Side-chain edits in a minibinder designed against bacterial thymidylate kinase

The surface of thymidylate kinase that the binder covers is a patchwork of helices, strand and loops, where charged side chains lie among small hydrophobic patches. The target enzyme phosphorylates thymidine monophosphate to supply DNA synthesis. Every structure and effect described here is computed by a predictive model, not measured.

Target sequence: MSPASYDAPFVTFEGIEGSGKTTQLRRLSAHLAAKNVPHIVTREPGGTPLADEIRKLILIPREETVFPETELLLYEAARAQHVRGFILPAILAGRAVLCDRFCDATTAYQGHSRGIAASVVEALNRFAAGGLLPDLTLLFDLAPETGFARIARRGRTPDRIERESLEFHRTVREGYLRLVDAHPGRVVRIDAAVPEEEVFQSVLRAVAQRFGW

Starting binder sequence: MRRRDDNEIVFVDDEGAEDLGYYYGIKDERELLEVALEFESWLHERGIQYIMTNKEAVELFEEFLEEYRRRKR

A model of the two together, with the target as the first chain:
């Protein structure tokens, strides 16, 4: 009996700001297009009209304090809409999904760095995602000092999360690295400090090994 | 900020969309962020993927910006 193979891969891209993950996502998408692999690109928070409205609530700076509980619930609401409204339909239609951030980001940012109990974050992630898990998570690991320097050089208004301290970003990185240990079959650490081409070769090795891409 | 070639592939995220807003004369930092988020949503509402050529991004941004400015009146 051959295994049923009817769901397209779901691949997530994770890392602190400045890690280069969006460049690598773009390069992987071009690679898949050249190989005629059906796929779509999306990101969180966002990915549907309603989820995009929630994204604005999360990212636009405001004078009112956004408490960690509010922040978490907004991310999870956007995720619930995104999963059922976009990700699952794409997977079931046979299209691979390349997603910039997913549940692991919430675990690292709202769980580890904001200090919300891991059990709460895990339960809400499971609820919002309807049990959906990535087949592969690419973690673009970078020293926080390097990422912070890249953010500072961009010359644009930082969003509400990007305004956080260097210590916040260190804590987020620690949270991501714990996920590598906890989920070694799914989460692959990629050294993002090496030249961009070497990072991409690591991405290619990971996806070729798992999906034949 | 350097001018990108027409055929360069770009990912229209917050940073890319802010660059477009700045190129088209939006100088207020908060307005740049708001315009960028609105452009991203505008693309998604139309089913347009965020990875495209620079020429496509510029053309779409011009269409978006015209509509955006009409709504603000």
């Amino acid at each position: 009996m051959s295994p049923a193979s009817y769901d397209a891969p779901f691949v997530t891209f994770e890392g602190i700001e400045g890690s280069g993950k969006t460049t690598q996502l773009r390069r992987l998408s071009a690679h898949l297009a050249a190989k005629n692999v059906p796929h779509i690109v999306t990101r969180e928070p966002g990915g549907t009209p309603l989820a995009d409205e929630i994204r604005k609530l999360i990212l636009i700076p405001r004078e009112e304090t956004v408490f960690p509980e509010t922040e978490l619930l907004l991310y999870e609401a956007a995720r619930a809409q995104h999963v059922r409204g976009f990700i699952l339909p794409a997977i079931l239609a046979g299209r691979a999904v390349l997603c910039d951030r997913f549940c692991d980001a919430t675990t690292a940012y709202q769980g580890h760095s904001r200090g919300i109990a891991a059990s709460v974050v895990e339960a809400l992630n499971r609820f919002a995602a309807g049990g959906l898990l990535p087949d592969l998570t690419l973690l673009f690991d970078l020293a926080p000092e390097t990422g912070f320097a890249r953010i500072a050089r961009r010359g644009r208004t930082p969003d509400r999360i990007e305004r956080e301290s260097l210590e916040f970003h260190r804590t987020v990185r620690e949270g991501y690295l714990r996920l590598v240990d906890a989920h070694p079959g799914r989460v692959v650490r990629i050294d993002a400090a090496v030249p961009e081409e070497e990072v991409f070769q690591s991405v290619l090795r990971a996806v070729a090994q798992r999906f034949g891409w | 900020m350097r001018r990108r070639d027409d055929n360069e592939i770009v990912f229209v995220d917050d940073e890319g969309a802010e660059d477009l807003g700045y190129y088209y004369g939006i100088k207020d930092e908060r307005e740049l962020l708001e315009v960028a988020l609105e452009f991203e949503s505008w693309l998604h509402e139309r089913g347009i993927q965020y990875i495209m050529t620079n020429k496509e991004a510029v053309e779409l941004f011009e269409e978006f910006l015209e509509e955006y400015r009409r709504r603000k009146r």

The binder has 73 residues, and at the outset the model cannot place it on the target with confidence. All edits are to the binder. Each mutant is made from the best design so far and compared with it, and the starting sequence is the first to hold that role.

For E18M, the predicted effect is neutral. The edit replaces an acid in the binder's first helix with a flexible hydrophobic side chain. Neither version has a reliable placement, so there are no contacts to compare, and the starting design stays.

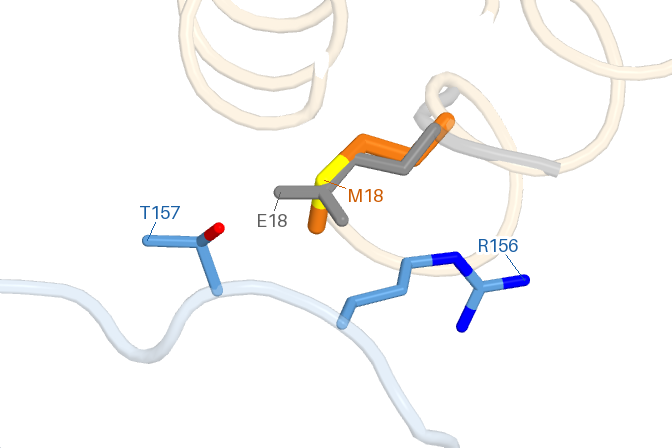
E18M near target R156 and T157, with the old side chain in gray, the new one in orange and the target's residues in blue. In every panel, a dashed line is a polar contact in that particular model; the text counts only contacts that most of the models share.

D13H+E45D ranks lower than the starting design. One edit trades a loop acid for an imidazole ring, and the other shortens an acid in the second helix. The binder's position remains uncertain, so contacts cannot explain the decline, and both edits are dropped.

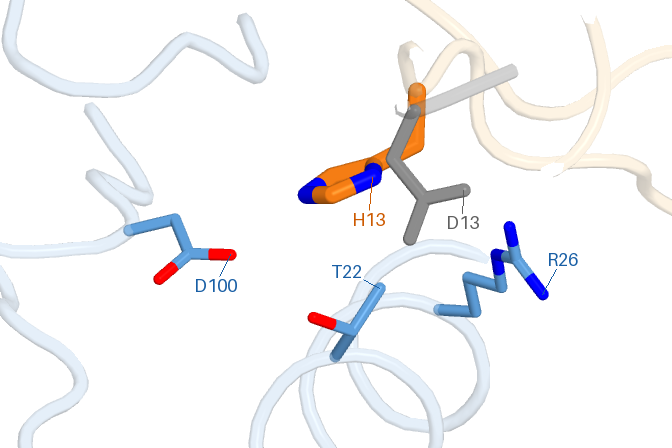
D13H with target T22, R26 and D100.

F11V+H44T is more likely to bind, by the model. The binder now has a defined position. Its V11, in the first strand, rests against target T22 and R26, while its T44, in the second helix, lies against target T48, P49 and D52 and forms a hydrogen bond with D52. Both edits replace a ring with a small branched side chain, which may let the surfaces approach more closely. Their separate shares are unknown, and both enter the best design so far.

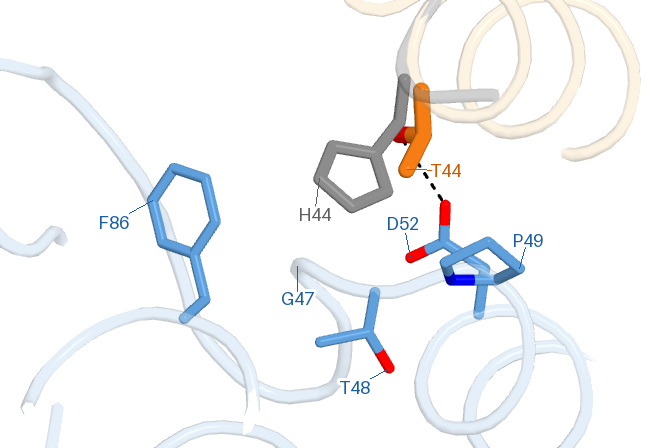
H44T with target G47, T48, P49, D52 and F86.

With E15D+E40Q, the predicted effect is strongly negative. Beforehand, binder E15 in the first helix forms a salt bridge with target R154, and binder E40 in the second helix forms salt bridges with target R43 and R55. The mutant shortens one acid and neutralizes the other, and the model no longer finds a dependable arrangement. Either change could disturb the charge pairing, but this comparison cannot separate them. Neither is kept.

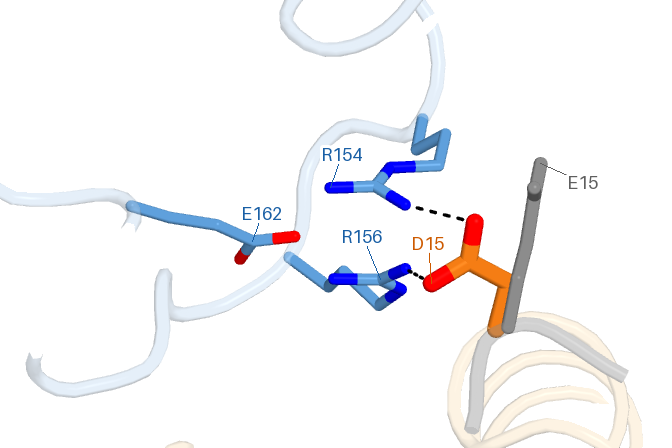
E15D with target R154, R156 and E162.

V11E+E40Y ranks far lower than the best design so far. A charge replaces the binder valine that sits against target T22 and R26, and a bulky aromatic ring replaces the acid paired with target R43 and R55. The complex becomes uncertain again. A nearby arginine might seem to invite a glutamate at binder position 11, but no benefit appears in this pairing, and the mutant is discarded.

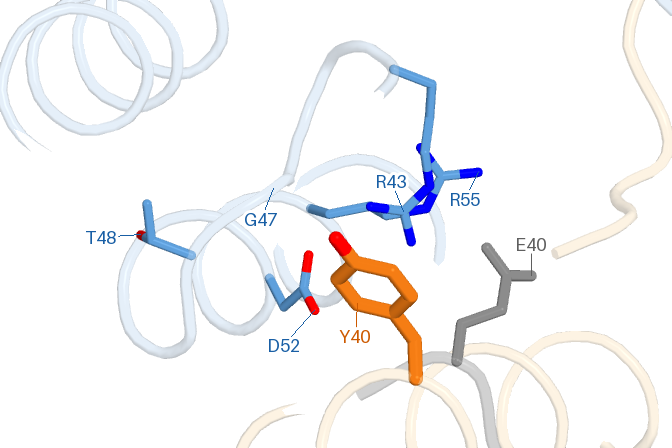
E40Y, laid onto the earlier design's pose, with target R43, G47, T48, D52 and R55.

The predicted effect of E18M+E40Q+Y50P is positive. Binder M18 keeps contact with target R156, though without the glutamate's salt bridge. Binder Q40 gives up the salt bridges to target R43 and R55 and only grazes those residues and D52. In a binder loop, Y50 had touched and hydrogen-bonded to target R43, whereas P50 rests against target V41.

The gain comes despite lost polar contacts, so those are evidently dispensable in this combination. Proline may stiffen the loop beside the target's strand, although no mutant tests that alone. All three edits are carried forward.

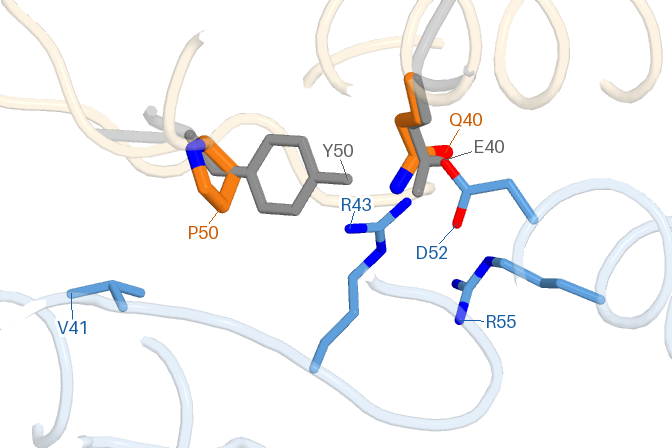
Y50P and E40Q with target V41, R43, D52 and R55.

E15D on its own is much less likely to bind, by the model. Binder E15 lies against target R154 and forms a salt bridge with it, and with aspartate there the binder cannot be placed reliably. The charge is unchanged and the side chain is just one methylene shorter, which suggests that this particular design is sensitive to the acid's reach or geometry. The glutamate stays.

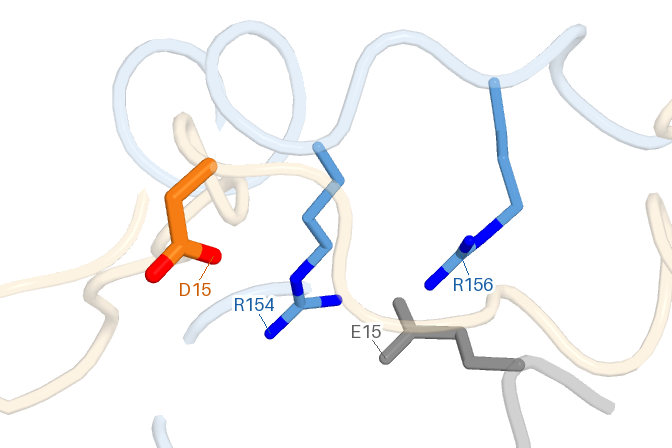
E15D, laid onto the earlier design's pose, with target R154 and R156.

E15D+S41A+T44R also ranks far lower. Besides shortening the acid, it removes the hydroxyl of binder S41, which brushes target D52, E53 and K56, and puts a long cation in place of the threonine hydrogen-bonded to target D52. No trustworthy complex results. Because E15D alone does the same to this design, the mutant says little about the other two edits, and none is retained.

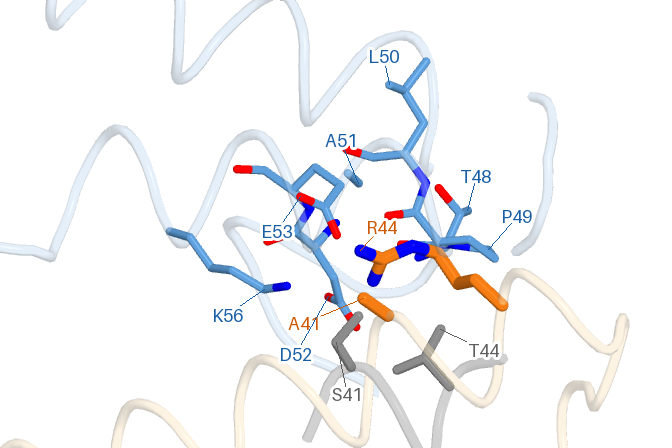
T44R and S41A, laid onto the earlier design's pose, with target T48, P49, D52, E53 and K56.

For L33Q, the predicted effect is negative. Leucine and glutamine at this position in the binder's second helix both touch target P61, but the mutant loses the hydrogen bond from binder R30 to the backbone of that proline. A nonpolar side chain probably suits the proline ring better and helps hold the neighboring arginine in place. Leucine is kept.

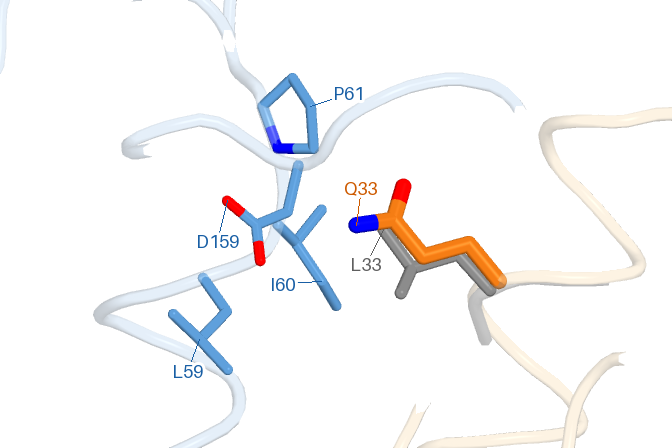
L33Q with target L59, I60, P61 and D159.

D19E+E38L+Q49L is far less likely to bind, by the model. Each original residue has a polar partner: binder D19 forms a salt bridge with target R156, binder E38 forms one with target K56, and binder Q49 lies against target I40 while hydrogen-bonding to the backbone of V41. The leucine side chains cannot supply such interactions, and the longer acid may shift its pairing. The placement becomes unreliable, with no single edit identifiable as the cause, and all three are rejected.

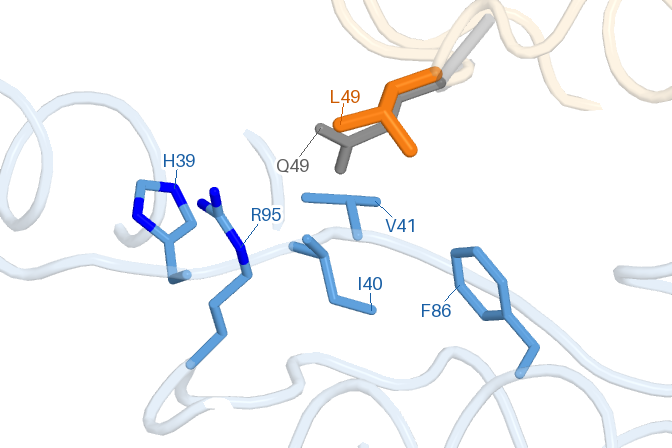
Q49L with target H39, I40, V41, F86 and R95.

V11Y+T44Y ranks lower than the best design so far. Binder Y11 keeps the valine's contacts with target T22 and R26, reaches L25 and V41 as well, and hydrogen-bonds to target D100. Binder Y44 leaves the threonine's site at target T48, P49 and D52 and lies against T42 and R43. Elsewhere, binder S41 gains a hydrogen bond to target D52, and binder E45 is no longer close to the like charge of target E53. These apparent gains do not rescue the mutant, perhaps because the threonine's close fit is worth more. Both tyrosines are dropped.

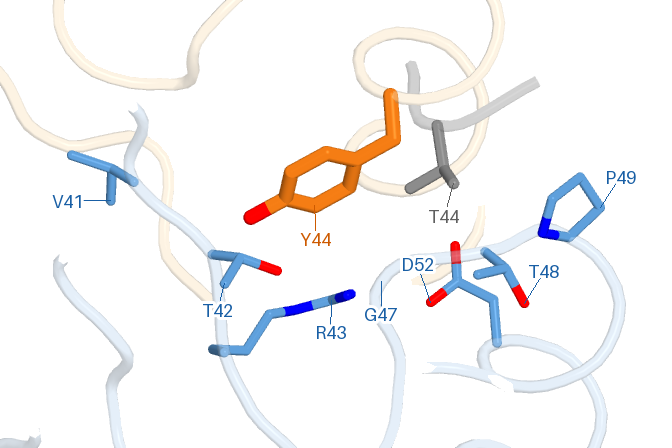
T44Y with target V41, T42, R43, G47, T48, P49 and D52.

Y23E has a positive predicted effect. Neither residue at this position in the binder's first helix makes a consistent contact with the target, so the interface contacts do not explain the gain. An influence on the binder's own helix or its overall charge is possible. The edit joins the best design so far.

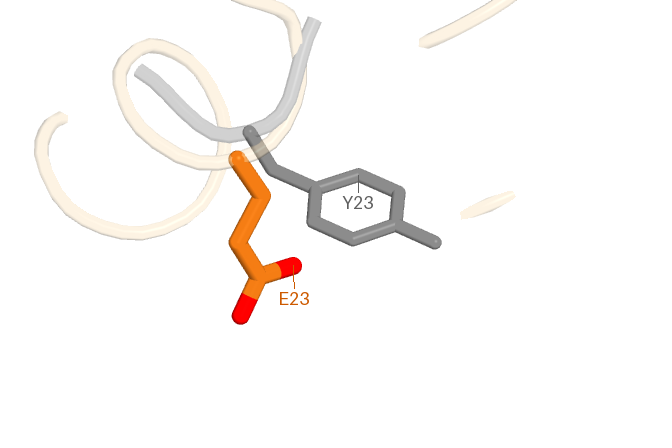
Y23E, with no target residue close enough to be drawn.

D13V+M18G+E45Q ranks much lower. Binder V13 has only a glancing contact with target T22, where the aspartate sat more firmly, and binder G18 loses the methionine's light contacts with target R154, R156 and T157. Binder Q45 still touches target P49 and removes the like-charge approach to E53. New contacts also appear, from binder E15 to target R156, binder L37 to target R55, and binder Q40 to target R43. Glycine may destabilize the first helix enough to outweigh these, but that is an inference from a combined change. The mutant is set aside.

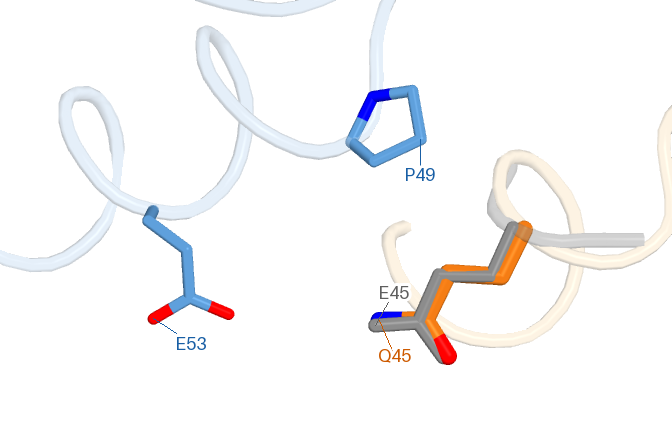
E45Q with target P49 and E53.

E15D+I51V+L60H is more likely to bind, by the model. In the current design, binder E15 simply lies against target R154, whereas D15 forms salt bridges with both R154 and R156. In the binder's second strand, V51 keeps the isoleucine's contact with target V41 and gives up the one with R26. Binder position 60, in the third helix, has no persistent target contact as either residue.

The aspartate that was so costly earlier is therefore compatible with a gain. Its setting now includes Y23E and the two accompanying edits, any of which might allow the first helix to sit differently against the arginines. All three edits are adopted.

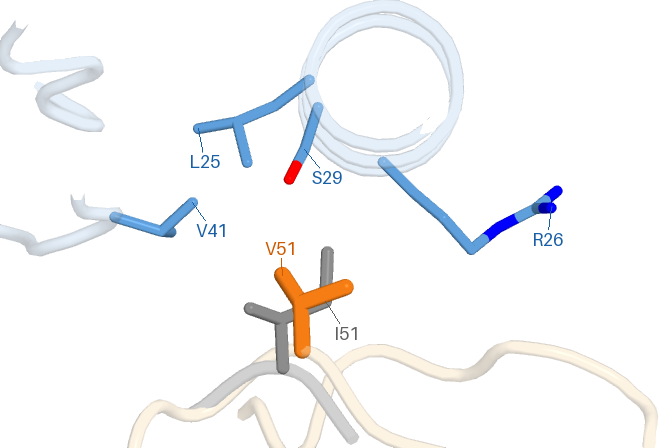
I51V with target L25, R26, S29 and V41.

E38D leaves the ranking essentially unchanged. The shorter acid in the binder's second helix preserves the salt bridge to target K56, although it no longer lies along the lysine. Charge seems to matter more than length here, and the best design so far keeps its glutamate.

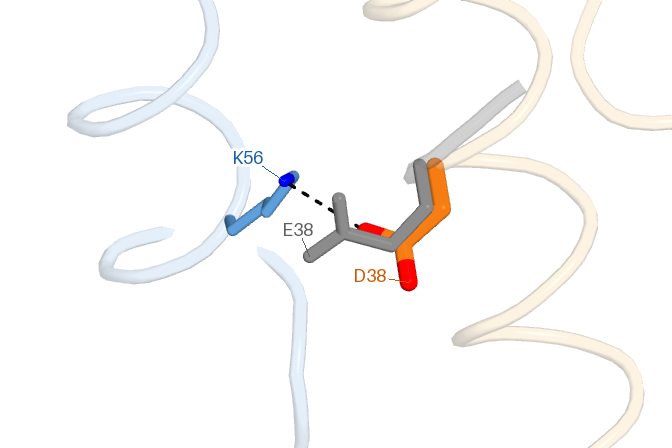
E38D with target K56.

The predicted effect of R30I+S41R+P50Y is strongly negative. Binder R30 had rested against target I60 and hydrogen-bonded to the backbone of P61, while I30 only skims target P61, T157 and R163. Binder R41 keeps the serine's contact with target D52 and adds a salt bridge to E53, but brings its positive charge near target K56. Binder Y50 extends from target V41 to T42 and R43 and hydrogen-bonds to the T42 backbone. The lost arginine anchor, the repulsion and a looser loop are all plausible costs, and none of the edits is kept.

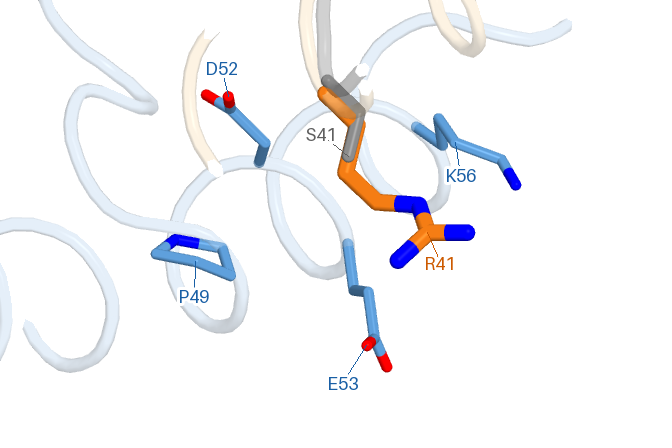
S41R with target P49, D52, E53 and K56.

T44W ranks far lower than the best design so far. The binder's tryptophan touches target G47 and F86, abandoning the threonine's contacts with T48 and P49 and its hydrogen bond to D52. This single edit suggests that the site suits a small hydroxyl-bearing residue, in agreement with the lower-ranked designs carrying histidine, arginine or tyrosine there. Threonine remains.

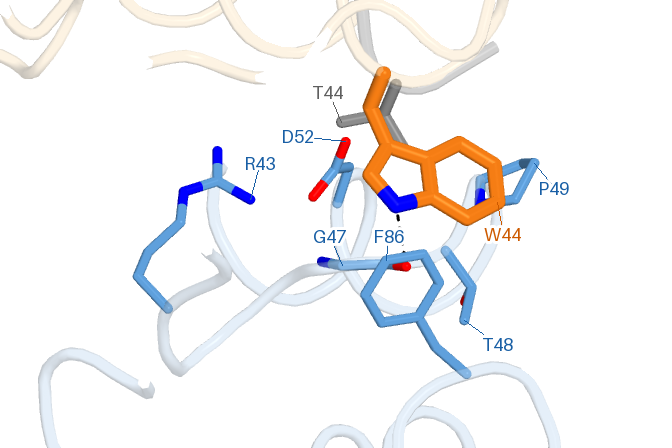
T44W with target R43, G47, T48, P49, D52 and F86.

The best design overall is the one reached with E15D+I51V+L60H. It ranks far higher than the start, has a confidently predicted interface, and carries F11V+E15D+M18 in place of E18, along with Y23E+E40Q+H44T+Y50P+I51V+L60H.

Final binder sequence: MRRRDDNEIVVVDDDGAMDLGYEYGIKDERELLEVALEFQSWLTERGIQPVMTNKEAVEHFEEFLEEYRRRKR

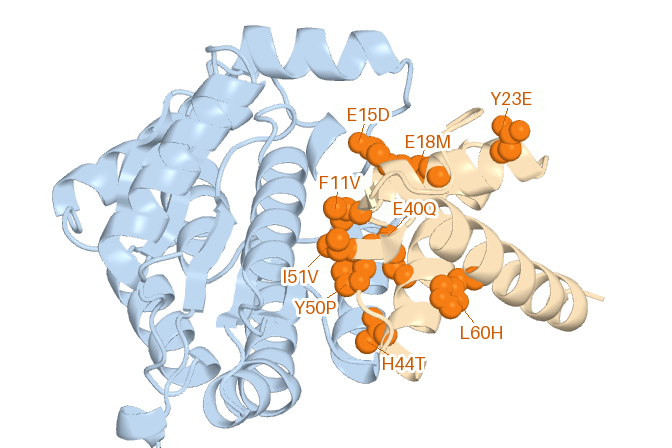
The whole final complex, with the target in pale blue, the binder in pale orange and the side chains that differ from the start as orange spheres.

On this target, the predictions favor a binder that meets the basic residues with acids. Binder D15 and D19 engage the target's R154 and R156 patch, with M18 alongside, binder D14 pairs with target R55, and either acid at binder position 38 serves target K56. The preferred length at position 15 depends on the rest of the design, and position 40 need not be charged.

Along the second helix, the predictions favor a small hydrogen-bonding threonine at binder position 44 against target T48, P49 and D52. They also favor leucine at position 33 by target P61, with binder R30 bonding to that proline's backbone and binder L37 covering target K56, L59 and I60. Compact nonpolar residues, binder V11, P50 and V51, suit the surface at target T22, R26 and V41, where binder Q49 adds a backbone hydrogen bond. Glutamate is preferred to tyrosine at binder position 23, away from the interface.

The clearest changes to avoid are a bulky ring at binder position 44 and a polar replacement such as glutamine for L33. Glycine in the first helix, a cation beside target K56 and removal of the polar side chains at binder positions 30, 38 and 49 are also suspect, though each is seen only in combination. Added contacts alone are a poor guide to predicted binding.